# Substitutions in a minibinder against a Streptomyces MarR regulator

The target is a MarR family winged helix-turn-helix transcriptional regulator from Streptomyces.

Target sequence: MLKPAGITALQYTALTVLERHDGISAAQLARDSFVTAQSMADMVRALESRGLIRREPNPANRRERLILLAAPGRRLLAEYAEPARALEERMVADLTTEEVDALRHALVGAWQSLS

Starting binder sequence: SSKEAIKTAKTRIAEGAIELNPERKDAIEKFVNDDKNESEVSKVLAKAGEYWAQGREEGLAIAALLLLEIVEELEQ

Predicted complex (target, then binder):
Amino acid sequence: MLKPAGITALQYTALTVLERHDGISAAQLARDSFVTAQSMADMVRALESRGLIRREPNPANRRERLILLAAPGRRLLAEYAEPARALEERMVADLTTEEVDALRHALVGAWQSLS
Amino acid sequence: SSKEAIKTAKTRIAEGAIELNPERKDAIEKFVNDDKNESEVSKVLAKAGEYWAQGREEGLAIAALLLLEIVEELEQ
């Protein structure tokens, strides 16, 4: 699914975090993206070199750069939104609404346990 | 039950990852069924829950993509 775009799943996930939380630090993005702080610097450079994100100085803290989703990054997320939903629908196609609701509750609980 | 629902979710996420790259079927199945990977698998499952709690509708698909990425990194 993502191979035609030439990005990894970790890169894609980082873009989805920025879609919700534009203008965050690399440390915060790493926390929200399954990426170590050590690896995030490489990912940021890769995403920036492809024009998918941009960096700006934090006006409140000049030692900090904020990472923002760029227009090409927004277009990429919009392009893959329907393929992602279609995959999800296939993954639960033979489940009843009640079974899907049970999955949601269990998985939200798992997230809350780890948070 | 919650335990059955988690088991179902893990199976469906593994199946989604296999659909994304069928060449990794054996590696995906080995990873999700190995008890030493339980913590990492739980984090992938939790990411799906986080997406749904925030109103996104693609949590399982994202979990499948993440699982495949993890497995592909191990195979390098």

All structures and outcomes here are model predictions, with no experimental testing behind them.

1. Q: What happens when the binder changes from R to N at position 12 and L to K at position 60? A: The mutant ranks far worse than the start and has no reliable pose. R12, in helix 1, had formed a salt bridge with target D94 and a hydrogen bond to the M91 backbone. L60, in helix 4, had rested against target E88 and M91. Asparagine is short and uncharged, while lysine brings charge to a partly oily site, so either could be responsible.

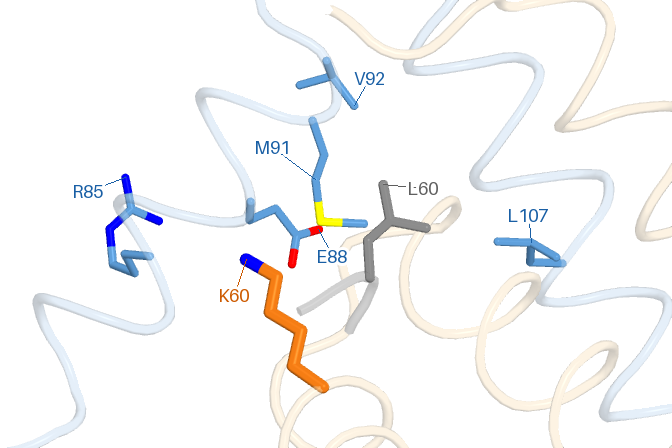
L to K at position 60, overlaid on the earlier pose near target E88, M91 and L107, with the old side chain gray, the new one orange and target residues blue. Throughout, dashed lines are the polar contacts of just the one model drawn; a bond that most other predictions lack is treated as absent in the text.

2. Q: What about A to Y at position 5 with K to R at position 47? A: The ranking is about level with the start. In helix 1, Y5 meets the same target residues as alanine, A102 and L103. In helix 3, R47 stays against target F34 and moves its hydrogen bond from the backbone of D32 to that of S33. Neither substitution is kept.

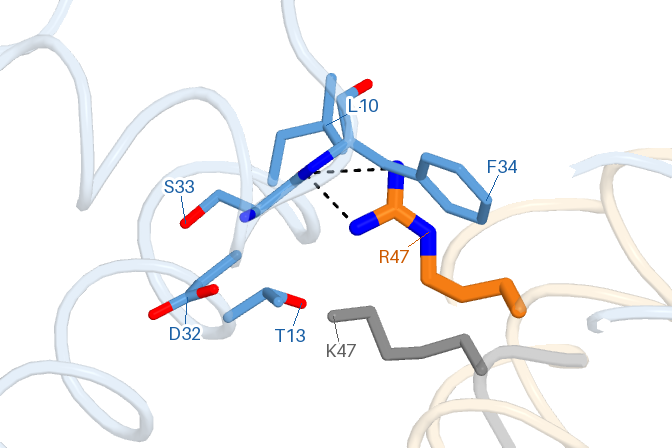
K to R at position 47, near target D32, S33 and F34.

3. Q: How does R to K at position 12 fare alongside R to S at position 56? A: It ranks far worse than the start, and the model cannot place it with confidence. Lysine keeps the charge but may not reproduce arginine's bonds to target D94 and M91. Serine, in the loop after helix 3, cannot replace the salt bridge to target E19. Their separate effects are unknown.

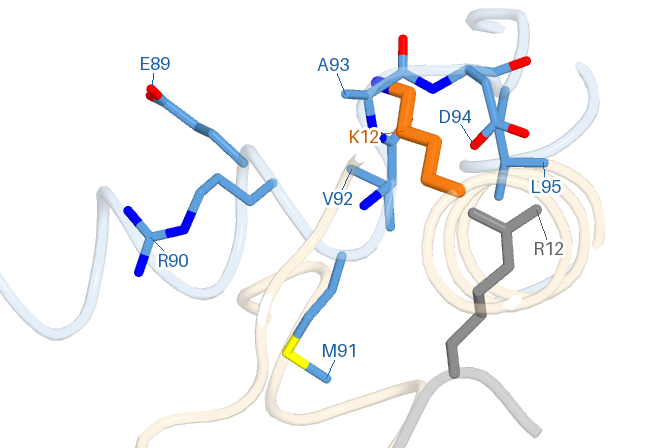
R to K at position 12, overlaid on the earlier pose near target M91, D94 and L95.

4. Q: What follows from G to E at position 49 and L to I at position 60? A: The modelled interface deteriorates sharply from the start. In helix 3, glycine had only grazed target L107, V108 and W111; glutamate presses a charged side chain against L107 and V108, plausibly a poor match. I60 retains leucine's contacts with target E88 and M91, though its branched shape could also contribute.

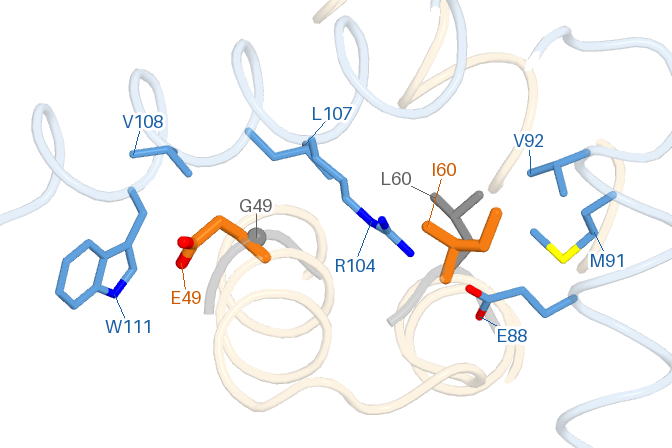
G to E at position 49 and L to I at position 60, near target E88, M91, L107 and V108.

5. Q: And L to F at position 20 with L to Q at position 66? A: This mutant is predicted to bind worse than the start. F20, in helix 1, keeps target L87 and adds contact with M1. In helix 4, however, polar Q66 gives up leucine's hold on target L10 and only brushes F34. That lost nonpolar contact may outweigh the gain.

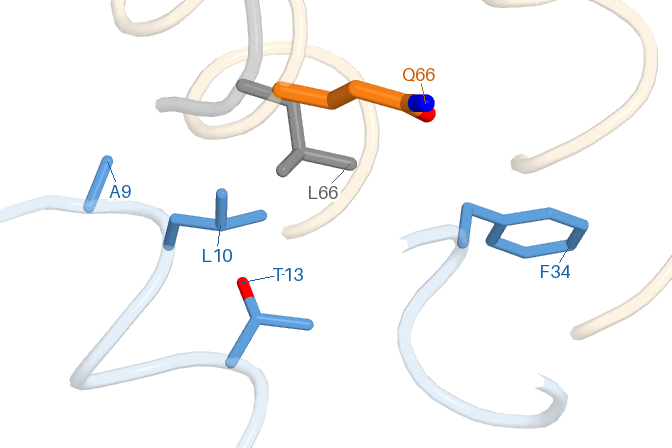
L to Q at position 66, near target L10 and F34.

6. Q: What is the effect of I to V at position 13 and E to S at position 57? A: The ranking hardly moves, so the start remains the best design so far. Either side chain at 13, in helix 1, only skims target M91, and loop position 57 stays at the fringe of target E88. There seems little here to lose.

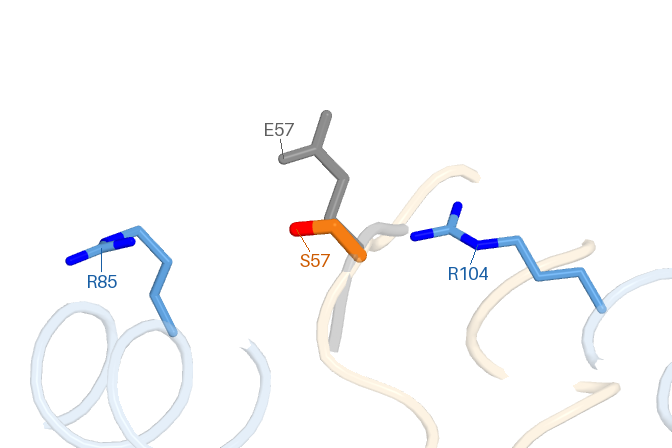
E to S at position 57, near target R85 and R104.

7. Q: What comes of E to Q at position 50 and Y to Q at position 51? A: The mutant ranks better and becomes the best design so far. Both sit in helix 3. Q50 stays against target W111 and gains a hydrogen bond to the D32 backbone, while Q51 preserves tyrosine's hydrogen bond to target T16 with less bulk. Removing a negative charge near D32 may help, but neither substitution is tested alone.

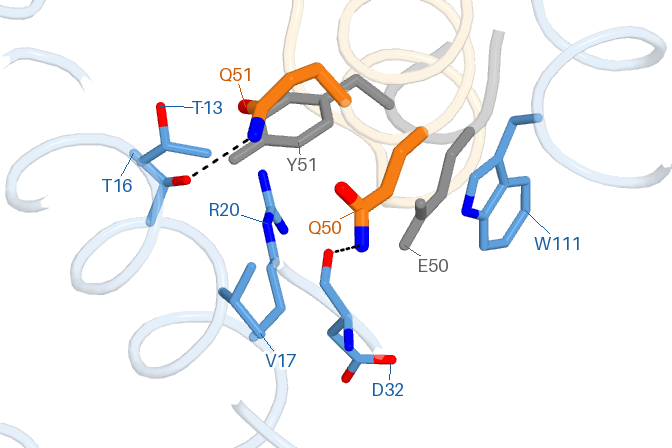
E to Q at position 50 and Y to Q at position 51, near target T16, D32 and W111.

8. Q: How does the binder respond to W to Y at position 52? A: The modelled interface improves, and Y52 is carried forward. In the best design so far, this helix 3 tryptophan lay against target L103, R104 and L107 but had lost its original hydrogen bond to E88. Tyrosine lets go of L103, keeps R104 and L107, and restores a bond to E88. Its hydroxyl-tipped ring appears to suit this mixed site.

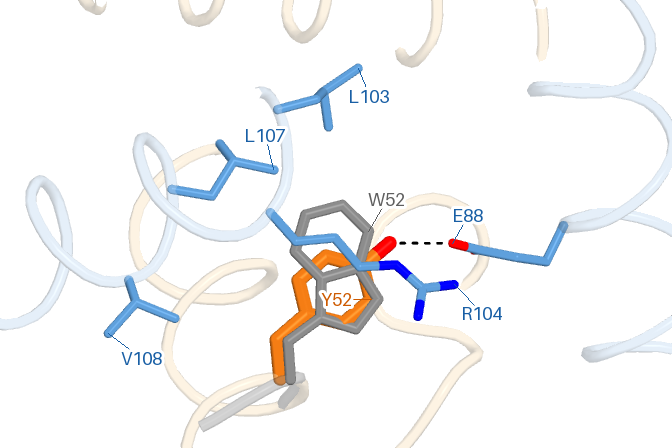
W to Y at position 52, near target E88, L103, R104 and L107.

9. Q: What does L to M at position 65 do? A: It ranks about the same as the best design so far and is set aside. Both hydrophobic side chains reach from helix 4 to target M1 and L2.

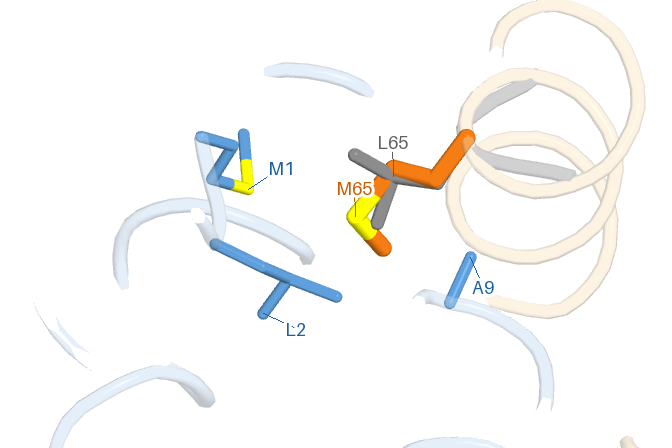
L to M at position 65, near target M1 and L2.

10. Q: What if Q to I at position 50 accompanies L to M at position 65? A: The pair is predicted to bind better, and both enter the best design so far. I50 loses the hydrogen bond to target D32 but still touches D32 and W111, and adds F34. M65 again meets target M1 and L2. Since M65 alone changed little, the gain probably comes from isoleucine fitting against the aromatic rings.

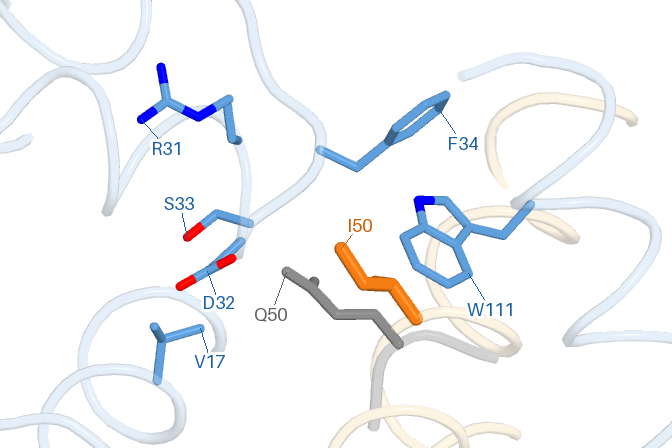
Q to I at position 50, near target D32, F34 and W111.

11. Q: How do T to V at position 8 and S to D at position 42 compare? A: They leave the ranking essentially unchanged and are not kept. V8, in helix 1, makes fuller contact with target L103 than threonine did. Position 42, in helix 3, remains at the margin of target L114. Both look peripheral.

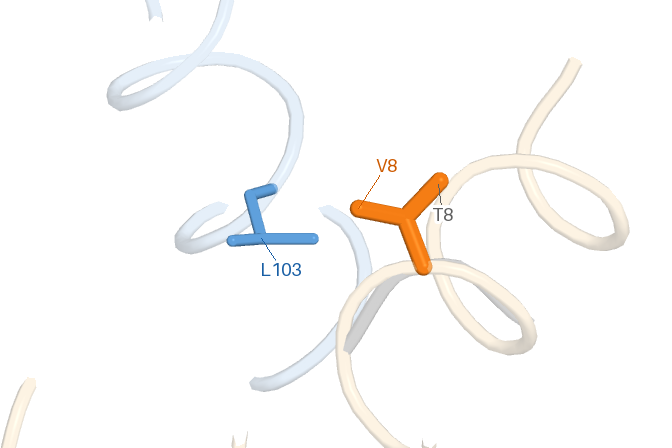
T to V at position 8, near target L103.

12. Q: What results from L to M at position 20? A: Predicted binding is about the same, so leucine stays. Methionine covers the same target residues, M1 and L87, suggesting that either oily side chain will serve.

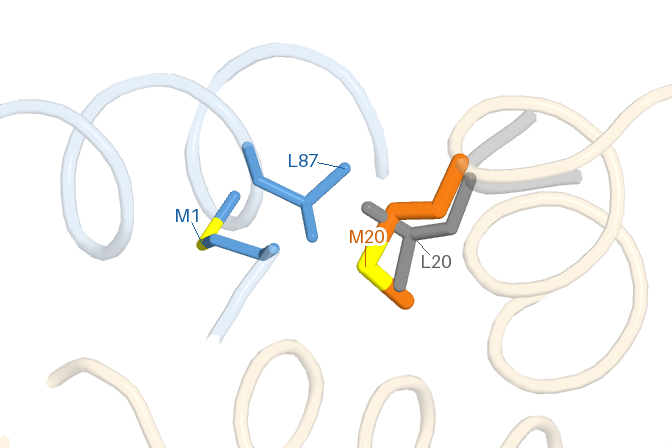
L to M at position 20, near target M1 and L87.

13. Q: What about A to S at position 46? A: The mutant ranks level with the best design so far, and alanine remains. Serine keeps this helix 3 position against target F34 and W111 and adds a hydrogen bond to the A110 backbone. That bond may only repay the cost of taking a hydroxyl out of water.

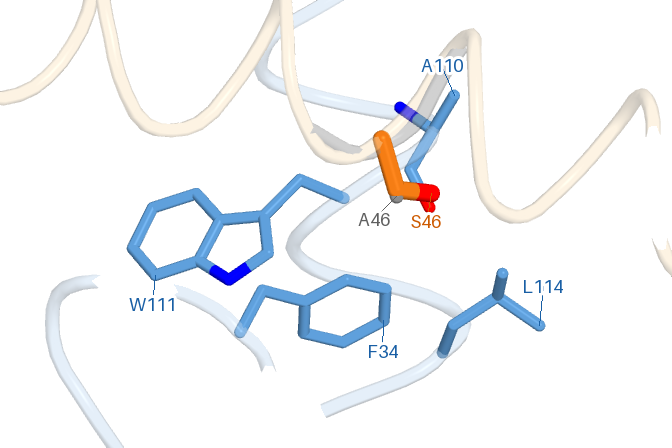
A to S at position 46, near target F34, A110 and W111.

14. Q: How does K to Y at position 43 turn out? A: The modelled interface holds steady, and the substitution is not adopted. Like lysine, tyrosine reaches from helix 3 to target F34, and it also bonds to that residue's backbone. The contacts do not explain why this brings no gain.

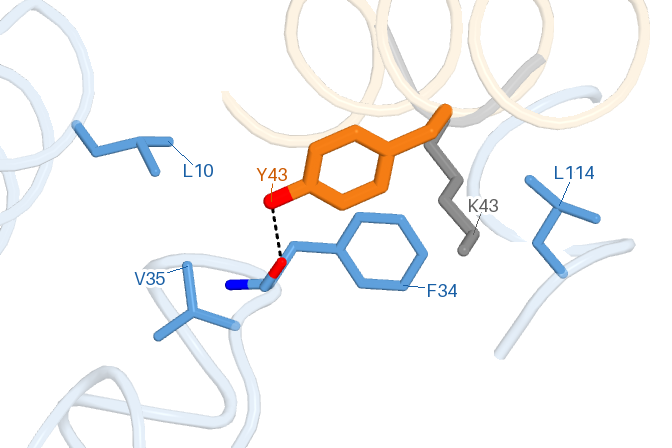
K to Y at position 43, near target F34.

15. Q: What happens with E to M at position 69? A: It ranks far worse than the best design so far. E69, in helix 4, had touched target T8 and A9 and hydrogen-bonded to the A9 backbone; methionine meets only L10. A9 begins a target helix, where exposed backbone NH groups welcome a carboxylate, so the mutant probably loses a helix-capping anchor.

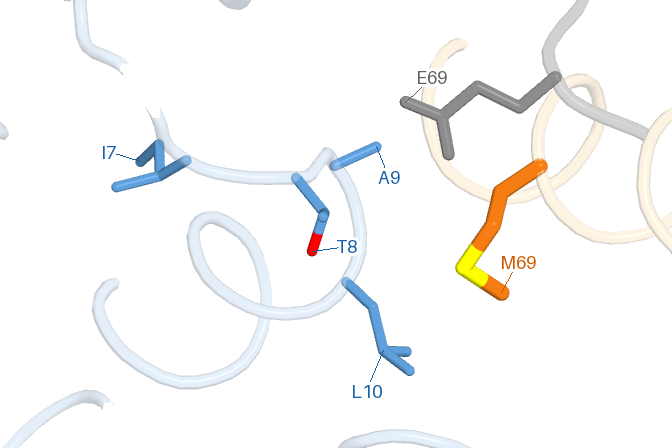
E to M at position 69, near target T8, A9 and L10.

16. Q: And A to I at position 61? A: The binder is predicted to bind worse, so alanine stays. Near the start of helix 4, isoleucine retains target A84, L87 and the backbone hydrogen bond to E88, but no longer nestles against E88. Elsewhere, binder Q51 loses its bond to target T16. The larger side chain may nudge the binder out of a snug fit.

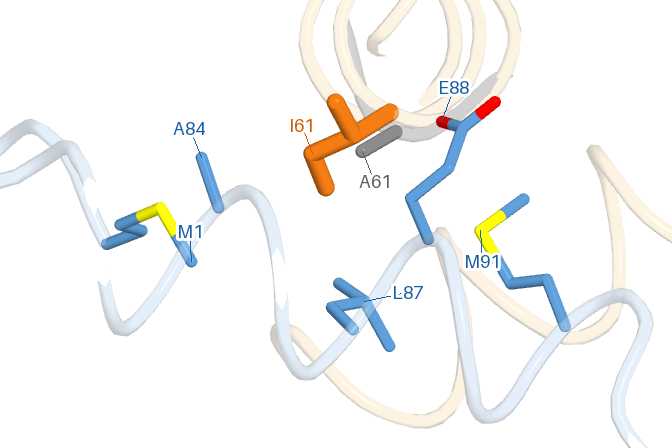
A to I at position 61, near target A84, L87 and E88.

17. Q: What is the outcome of Y to Q at position 52 with E to M at position 58? A: The mutant ranks far worse than the best design so far, without a dependable pose. Glutamine removes the ring that lay against target R104 and L107 and bonded to E88. Methionine replaces a loop glutamate that touched target A84. Losing the ring is a plausible cause, but it is not isolated.

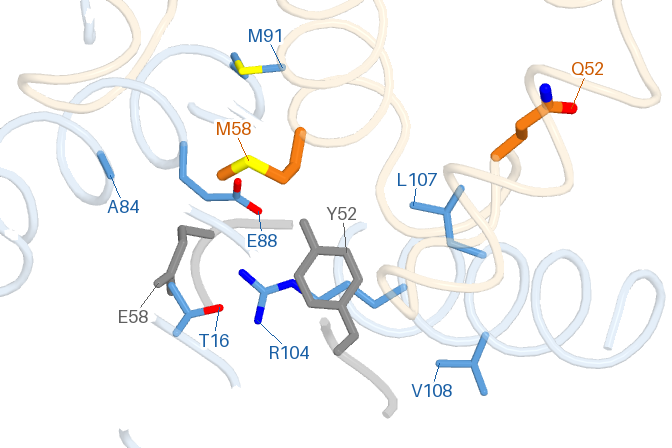
Y to Q at position 52 and E to M at position 58, overlaid on the earlier pose near target A84, E88, R104 and L107.

18. Q: How do I to K at position 50 and R to P at position 56 perform? A: The modelled interface deteriorates greatly, and both are discarded. K50 gains a salt bridge to target D32 and a bond to the R31 backbone, but puts charge beside F34 and W111. P56 still touches target R20, yet loses T16 and the E19 salt bridge, and may constrain the loop. Either could outweigh the new bonds.

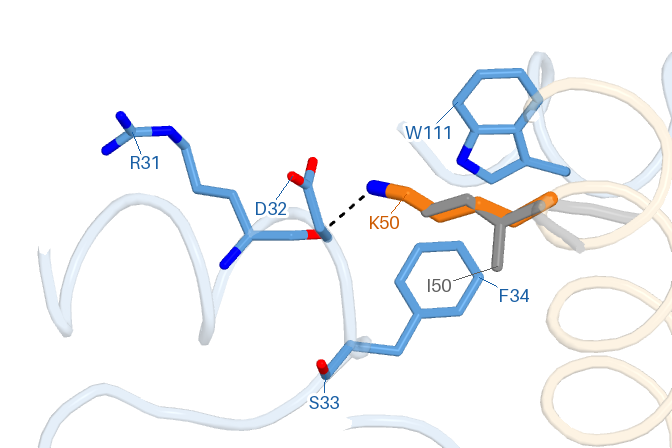
I to K at position 50, near target R31, D32, F34 and W111.

19. Q: What comes of Y to W at position 52 with M to L at position 65? A: This ranks worse than the best design so far. Tryptophan regains target L103 but forfeits the hydrogen bond to E88, while L65 keeps target M1 and L2. The earlier single substitutions point to position 52 as the likely cause.

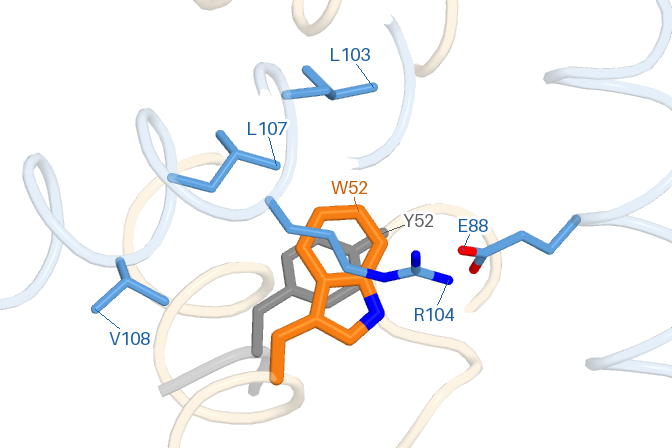
Y to W at position 52, near target E88, L103, R104 and L107.

The best design overall is mutant 10, which carries I50, Q51, Y52 and M65. It ranks far better than the start and has a confidently predicted interface.

Final binder sequence: SSKEAIKTAKTRIAEGAIELNPERKDAIEKFVNDDKNESEVSKVLAKAGIQYAQGREEGLAIAAMLLLEIVEELEQ

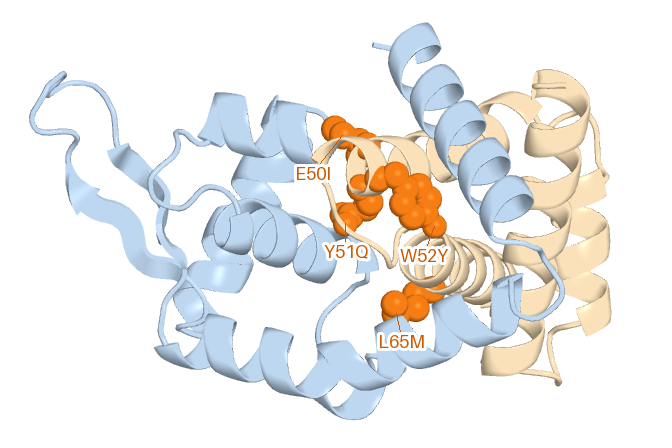
The final complex, with the target pale blue, the binder pale orange and side chains that differ from the start as orange spheres.

For this target, the predictions favor a hydrophobic core held by well-placed polar groups. The best support is for tyrosine at binder position 52, bonding to target E88 while covering R104 and L107, and isoleucine at 50, against target F34 and W111. Position 69 favors glutamate at the target A9 backbone, and 61 favors small alanine beside target A84 and L87.

Evidence from paired substitutions is less certain. It supports keeping binder R12 and R56 for their salt bridges to target D94 and E19, glutamine at 51 for target T16, leucine at 60 and 66 for target M91 and L10, and glycine at 49. Binder positions 20 and 65 accept leucine or methionine, and the substitutions tried at 43 and 46 matter little.

The predictions argue against bulk at binder position 61, against trading the carboxylate at 69 for an oily group and, more tentatively, against charge at 49, 50 or 60. An extra hydrogen bond or salt bridge does not by itself ensure a better-ranked design.